# Stepwise mutation of an antibody Fv against a UbiC-associated domain protein

The target is a UbiC transcription regulator-associated domain-containing protein from Paenibacillaceae.

Target sequence (residues cited without a prefix): MPISKYESKFPPVEVFLTRFFDFESDILIFEQETKIPIPTISKGDIIELFEDDYVVKERKFAFNEDAFFTIYRIEMLDF

Starting Fv (heavy chain H: and light chain L:, each numbered sequentially): VH: EVQLVQSGAEVKKPGASVKVSCKASGYNFEIFFYHWVRQAPGQGLEWIGYILPFEGKTTYRRKFQGRVTMTADTSTSTVYMELSSLRSEDTAVYYCAREGRFYNDLAYWGQGTLVTVSS VL: DVQVTQSPSSLSASVGDRVTITCRSSQSLYEWFGRNLFSWYLHKPGKAPQLLIYEASKLDSGVPDRFSGSGSGTDFTLTISSLQPEDFATYYCQQRFGSEITFGQGTKVEIK

Predicted complex (target, then binder):
């Protein structure tokens, strides 16, 4: 296997932060920190948080030298 | 450590506009909400609105709708607030603030920028 | 619009005094996922405001335990159990309801 000329300036990512914001109010609903990635959730998927169902409206990924971040903006489903 | 560094004081005439900058330290600039709050002389704190940089989503207090514009530049980790059609009552110290990670409150504050509106 | 009325508007106190500041909201706070979105700030002239209390009763990191907050619904209280020289400042409460943030008008705590 070829050897890369470049090494990452960052150590391996060991912190994964997932944040869920209410789409309308921008209030943080839930945040989960994990040591391994959680499965990604796509726009349009439905997730249950605290006994309510939400549709994923938007998502963003970001990282720095300490963590990998996933931001979801979600909207509560009405019947 | 989160630090917010704002642009310097401004003197403006009525009817002009002012654009105040707020540079955030560190990474992950774009995933936090940044607020603007002002304090006129002898008055209390007044919330103006907020921006989420990664989407450019803004929400403004109704009083400022049509006169305020908030923007973000992710390449420089800087948020801006522009206030137009200035009046003497817009004379104030303008603060930027970033939400805390867990509690939706204004945990980190810039040093403030004095904007003076006088004829 | 939500209004938050803070009282007193000013007070004079001595070092060691117990100080109580209250805020009343015109609208009952909505708790979102168990979060009471009400906070308290300290502000000294020439300095940035400082968060003291979040979610009505939780101390921000590095804030001395002489500060405490309580309340729910429309009525909230900040208490300083034993006033120190560095505590002479103006104090603001803040309510969040959805995307809207409203500050009380402030309470100036002055040395007697």
């Amino acid at each position: 296997m070829p050897i890369s000329k470049y090494e990452s300036k960052f150590p391996p990512v060991e912190v994964f932060l997932t944040r869920f914001f209410d789409f309308e109010s921008d209030i943080l609903i839930f945040e989960q920190e994990t040591k391994i990635p959680i499965p990604t959730i796509s726009k349009g998927d439905i997730i249950e948080l605290f006994e309510d169902d939400y549709v994923v409206k938007e998502r963003k990924f970001a990282f720095n030298e300490d963590a990998f971040f996933t931001i979801y903006r979600i909207e509560m489903l009405d019947f | 450590e989160v630090q917010l560094v704002q642009s310097g004081a401004e003197v403006k005439k009525p009817g002009a506009s002012v654009k105040v900058s707020c540079k955030a330290s560190g990474y992950n600039f774009e995933i936090f909400f940044y607020h603007w709050v002002r304090q006129a002389p002898g008055q209390g704190l007044e919330w103006i609105g907020y921006i989420l940089p990664f989407e450019g989503k803004t929400t403004y207090r109704r009083k400022f709708q049509g006169r305020v514009t908030m923007t973000a530049d992710t390449s420089t980790s800087t948020v801006y607030m522009e206030l137009s059609s200035l009046r003497s009552e817009d004379t104030a110290v303008y603060y930027c603030a970033r939400e805390g990670r867990f509690y939706n409150d204004l945990a980190y504050w810039g040093q403030g920028t004095l904007v003076t509106v006088s004829s | 619009d939500v209004q938050v009325t803070q009282s007193p508007s000013s007070l004079s106190a001595s070092v060691g005094d117990r100080v109580t500041i209250t805020c009343r909201s015109s609208q009952s706070l909505y708790e979102w996922f168990g979060r009471n979105l009400f906070s308290w700030y300290l502000h000294k002239p020439g300095k940035a405001p400082q968060l003291l209390i979040y979610e009505a009763s939780k101390l921000d990191s590095g804030v001395p335990d002489r500060f405490s907050g309580s309340g729910s619904g429309t009525d909230f209280t900040l208490t300083i159990s034993s006033l120190q020289p560095e505590d002479f400042a103006t104090y603001y409460c803040q309510q969040r309801f959805g995307s809207e943030i409203t500050f009380g008008q402030g309470t100036k705590v002055e040395i007697k």

All structures and effects on binding are computed estimates that have not been tested experimentally.

## Step 1. H:E55D

H:Glu55, in CDR-H2, forms a salt bridge with Arg73 but lies near the similarly charged Glu58. The prediction makes H:E55D a winner for binding, and the variant becomes the template, the best design so far and the basis for further mutation.

H:Asp55 keeps both charged neighbors, while H:Glu30 gains a hydrogen bond to Asn64, H:Ile31 meets Arg19 and H:Phe54 meets Phe69. The shorter acid may let the heavy-chain loops settle more closely, although H:Lys57 no longer rests against Asp26.

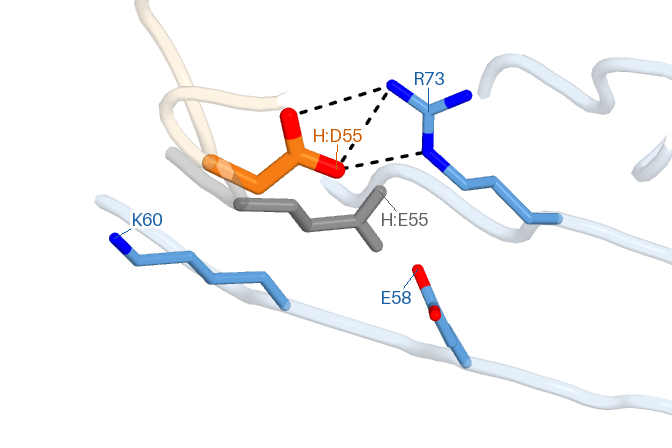
H:E55D, with the old side chain in gray, the new one in orange, and the target's Glu58, Lys60 and Arg73 in blue. Each close-up shows one of several predicted models, with close polar atoms joined by dashes; the discussion ignores those that don't recur across predictions.

## Step 2. L:R96H

L:Arg96, in CDR-L3, hydrogen-bonds to the Ser25 backbone. Following L:R96H, the complex is predicted to be far less stable, and the template is unchanged.

The variant cannot be placed reliably on the target, so its contacts are unknown. Histidine is plausibly too short to replace arginine's bond.

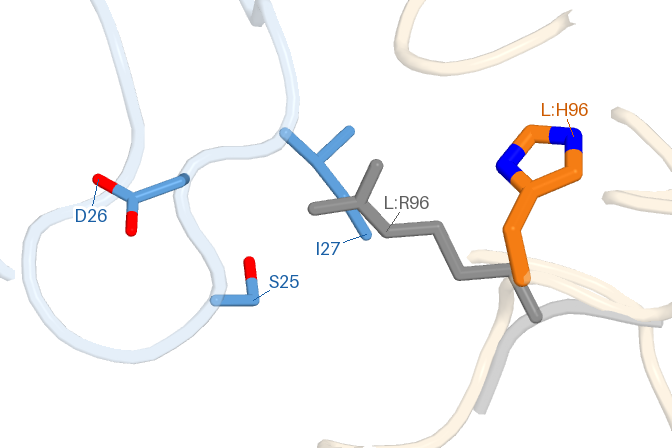
L:R96H, overlaid on the template's pose, with Ser25, Asp26 and Ile27.

## Step 3. H:N28W

H:Asn28, in CDR-H1, rests against Phe69. H:N28W is expected to leave the Fv binding more tightly, and it is carried forward.

H:Trp28 covers Val15, Leu17, Ala67 and Phe69. Burying this nonpolar strand surface under an indole probably outweighs the loss of the H:Glu30 bond to Asn64 and the H:Phe102 packing against Glu31.

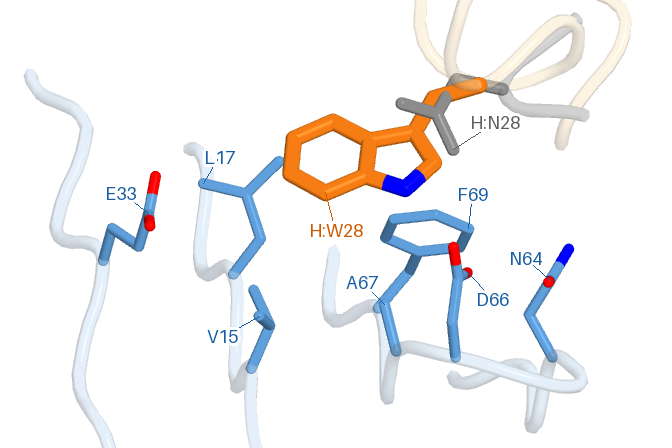
H:N28W with Val15, Leu17, Ala67 and Phe69.

## Step 4. H:W28G and H:F33Y

H:Trp28 covers the nonpolar patch, and H:Phe33, also in CDR-H1, contacts Phe21 and Asp26. With H:W28G and H:F33Y, the modeled association seems to deteriorate, and neither is kept.

H:Gly28 only grazes Phe69, whereas H:Tyr33 retains the ring contacts and adds hydrogen bonds to Asp26 and Arg73. Losing the indole likely costs more than these bonds return, but the tyrosine's own effect is not isolated.

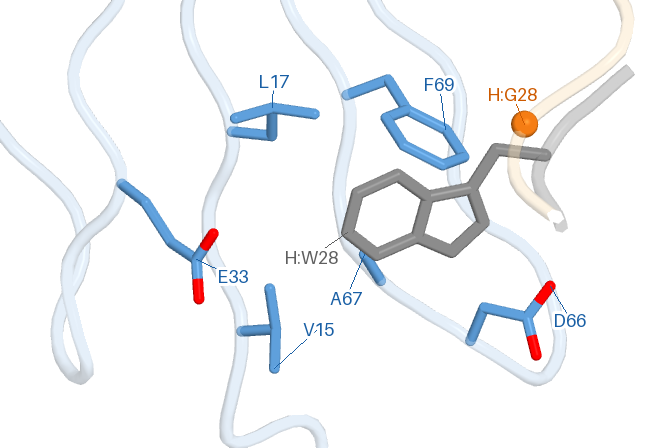
H:W28G with Val15, Leu17, Ala67 and Phe69.

## Step 5. H:W28R and H:R101L

H:Trp28 is replaced together with H:Arg101 of CDR-H3, which forms salt bridges with Glu31 and Glu33 and bonds to Arg19 through its own backbone. In the model, H:W28R with H:R101L is a loser for binding by a wide margin, and the template stands.

H:Arg28 contacts only Phe69, and H:Leu101 scarcely reaches Glu31. Both nonpolar burial and charge pairing appear to suffer, in shares that cannot be separated.

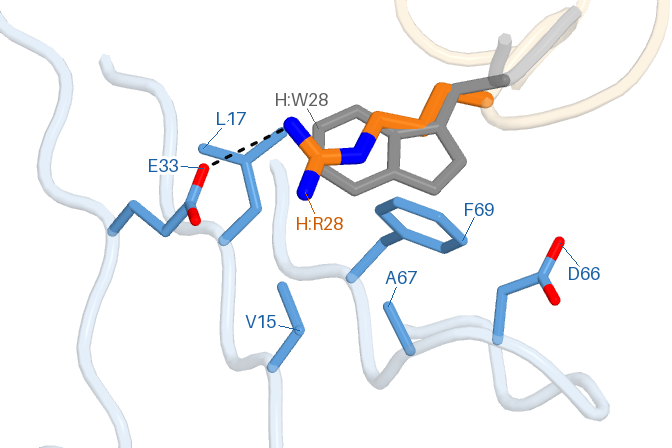
H:W28R with Val15, Leu17, Ala67 and Phe69.

## Step 6. L:L29F

L:Leu29, in CDR-L1, has no persistent contact with the target. Following L:L29F, the computed complex is about equally stable, and leucine stays.

L:Phe29 likewise fails to engage the target, which probably explains the indifference.

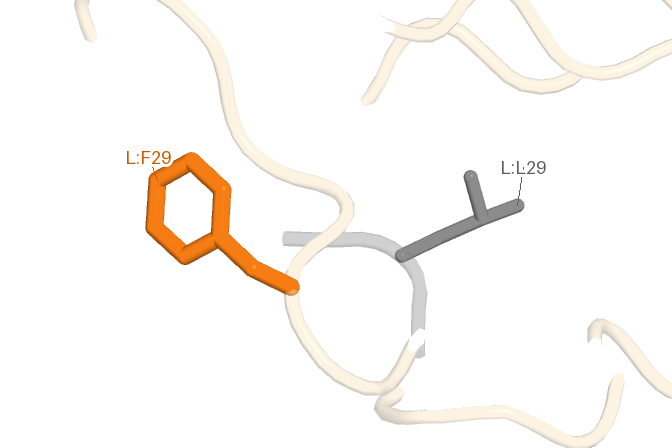
L:L29F, with no target residue near enough to be drawn.

## Step 7. H:E30L

H:Glu30, in CDR-H1, lies against Phe69. H:E30L is predicted to leave the Fv binding about as tightly, and it is not adopted.

H:Leu30 touches Asn64 instead, and H:Ile31 exchanges Ile71 for Leu17. These traded contacts may roughly cancel.

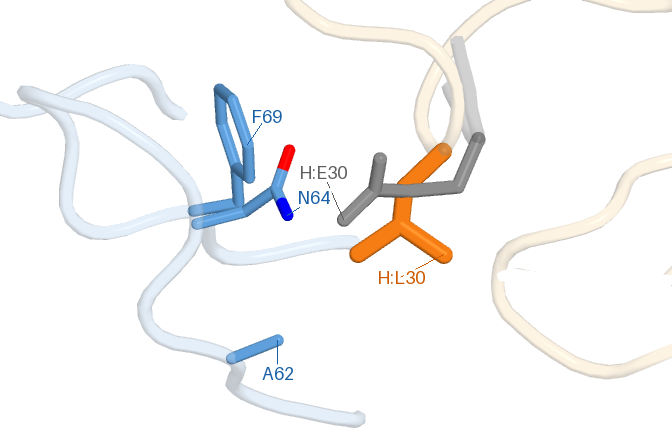
H:E30L with Ala62, Asn64 and Phe69.

## Step 8. L:S99T

L:Ser99, in CDR-L3, contacts Ser25. With L:S99T, the predicted association seems to hold, and the template keeps serine.

L:Thr99 makes the same contact, suggesting that the added methyl group finds little to bury on this polar loop.

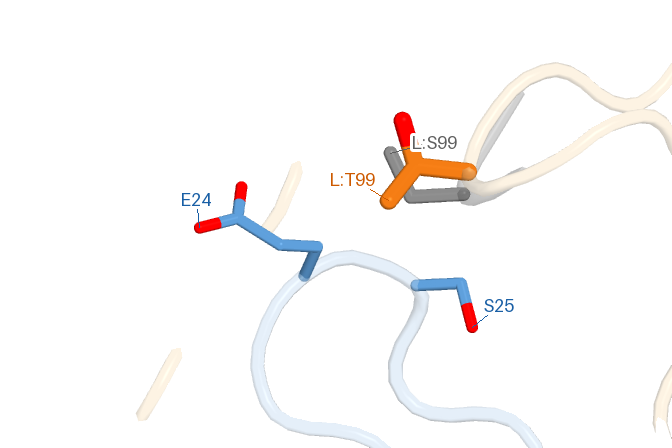
L:S99T with Glu24 and Ser25.

## Step 9. L:R35K

L:Arg35, in CDR-L1, leans on Leu28 and hydrogen-bonds to its backbone. L:R35K counts as neutral for predicted binding and is not retained.

L:Lys35 preserves the bond, so either long, basic donor appears adequate. Elsewhere, H:Asn104 loses its bond to Leu28, H:Trp28 gains one to Asp66, and H:Arg101 settles against Glu31.

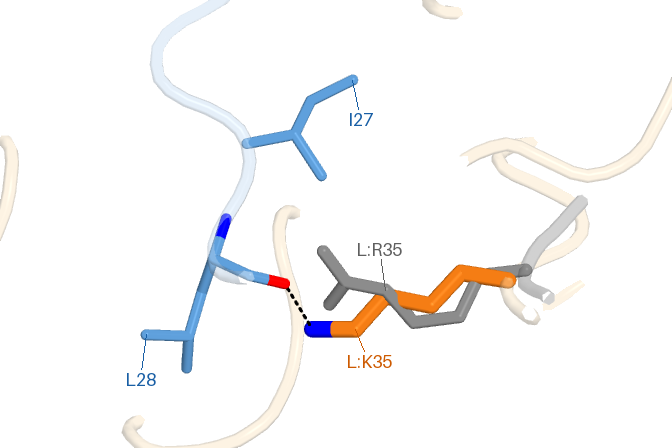
L:R35K with Ile27 and Leu28.

## Step 10. H:E30T and H:Y103N

H:Glu30 contacts Phe69, while H:Tyr103, in CDR-H3, makes no lasting target contact. Following H:E30T and H:Y103N, the complex is predicted to be more stable, and both enter the template.

H:Thr30 only brushes Phe69, and H:Asn103 remains unengaged. New hydrogen bonds join H:Tyr27 to Asp66 and H:Tyr50 to the Ser25 backbone. The benefit may therefore arise indirectly, through loop positioning, and neither mutation can be credited alone.

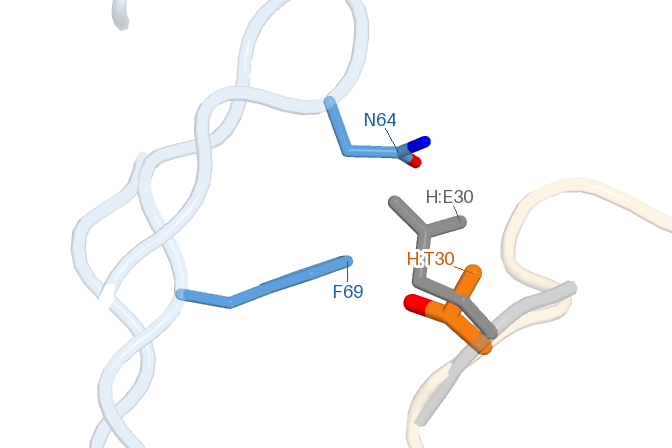
H:E30T with Asn64 and Phe69.

## Step 11. H:F102Y

H:Phe102, in CDR-H3, makes glancing contact with Leu28 and Glu31. H:F102Y is expected to leave binding about as tight, and phenylalanine stays.

H:Tyr102 is equally peripheral, and its hydroxyl apparently finds no partner on the target.

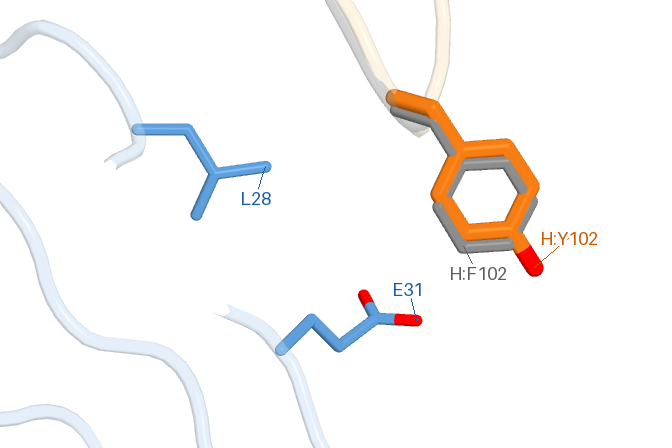
H:F102Y with Leu28 and Glu31.

## Step 12. L:W32Y

L:Trp32, in CDR-L1, sits against Ile27. With L:W32Y, the modeled association appears to hold, and the template is unchanged.

L:Tyr32 maintains the contact, so the smaller aromatic ring probably covers Ile27 sufficiently.

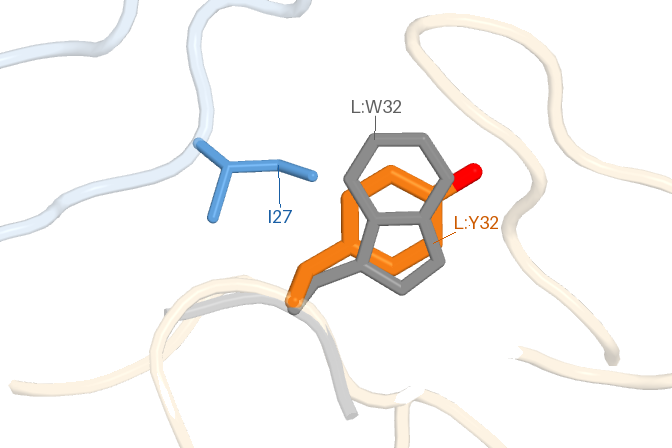
L:W32Y with Ile27.

## Step 13. H:W28S

H:Trp28, spanning Val15, Leu17, Ala67 and Phe69, is here replaced alone. The prediction marks H:W28S as a heavy loser for binding, and tryptophan stays.

H:Ser28 reaches only Phe69. H:Tyr27 trades its Asp66 bond for contact with Phe69, which H:Phe54 loses. This single substitution supports the inference that the indole both buries the patch and helps position neighboring side chains.

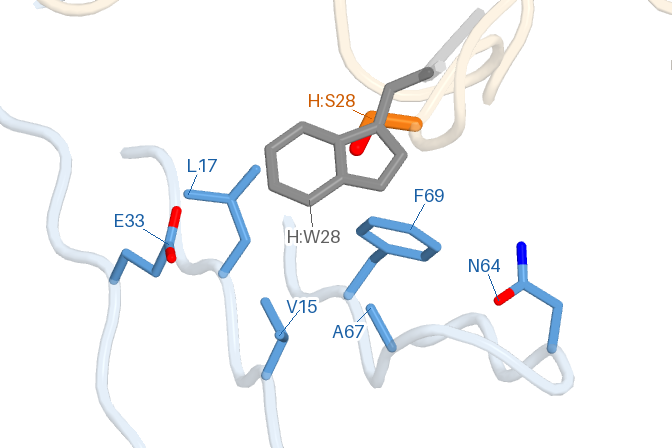
H:W28S with Val15, Leu17, Ala67 and Phe69.

## Step 14. H:Y27E and L:G98I

H:Tyr27, in CDR-H1, hydrogen-bonds to Asp66, and L:Gly98, in CDR-L3, skims Ser25 and Ile27. Following H:Y27E and L:G98I, the computed complex is about as stable as before, and neither is kept.

H:Glu27 places a negative charge near Asp66, while L:Ile98 lies against Glu24 and Ser25. H:Trp28 gains a bond to Asp66, and H:Tyr50 loses its bond to Ser25. The effects may offset each other, or each may be small.

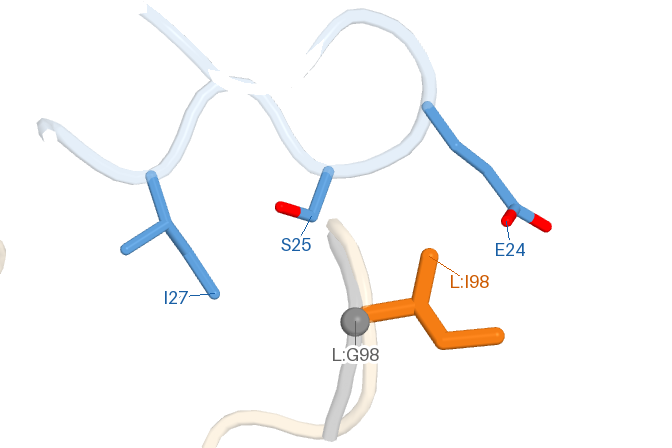
L:G98I with Glu24, Ser25 and Ile27.

## Step 15. L:G98N

L:Gly98 has only marginal contact with Ser25 and Ile27. By prediction, L:G98N leaves the Fv binding about as tightly, and glycine stays.

L:Asn98 contacts Glu24 and Ser25 and hydrogen-bonds to Glu24, but the H:Tyr50 bond to Ser25 again disappears. A side chain here may merely exchange one interaction for another.

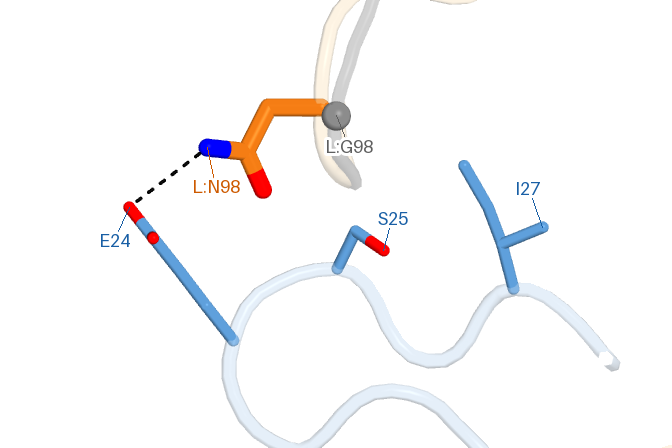
L:G98N with Glu24, Ser25 and Ile27.

## Final design and target preferences

The best design is the template from step 10, which carries H:N28W, H:E30T, H:E55D and H:Y103N and is predicted to bind far better than the starting Fv.

Final sequence: VH: EVQLVQSGAEVKKPGASVKVSCKASGYWFTIFFYHWVRQAPGQGLEWIGYILPFDGKTTYRRKFQGRVTMTADTSTSTVYMELSSLRSEDTAVYYCAREGRFNNDLAYWGQGTLVTVSS VL: DVQVTQSPSSLSASVGDRVTITCRSSQSLYEWFGRNLFSWYLHKPGKAPQLLIYEASKLDSGVPDRFSGSGSGTDFTLTISSLQPEDFATYYCQQRFGSEITFGQGTKVEIK

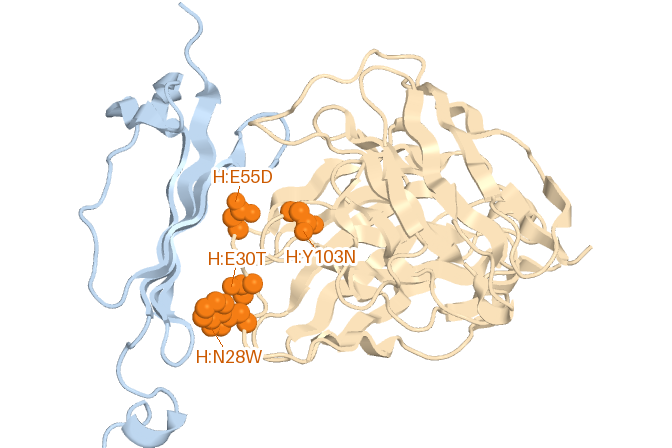
The final complex, with the target in pale blue, the Fv in pale orange, and side chains that differ from the start as orange spheres.

The predictions favor broad nonpolar coverage of the target's strands. The best-supported case is tryptophan at H:28, over Val15, Leu17, Ala67 and Phe69. H:Ile31 and H:Phe54 extend that coverage across Phe69 and Ile71, although neither is varied here.

Among the polar contacts, the models favor aspartate over glutamate at H:55, opposite Arg73, and the long donor L:Arg96 at the Ser25 backbone. A positive side chain at H:101 complements Glu31 and Glu33, though its contribution is not isolated. Around Ile27, tryptophan or tyrosine serves at L:32, and arginine or lysine at L:35.

The predictions argue against small or polar residues at H:28, histidine at L:96 and, less certainly, removing the charge at H:101. Added bulk at the peripheral positions L:29, L:98, L:99 and H:102 brings no evident gain in modeled binding.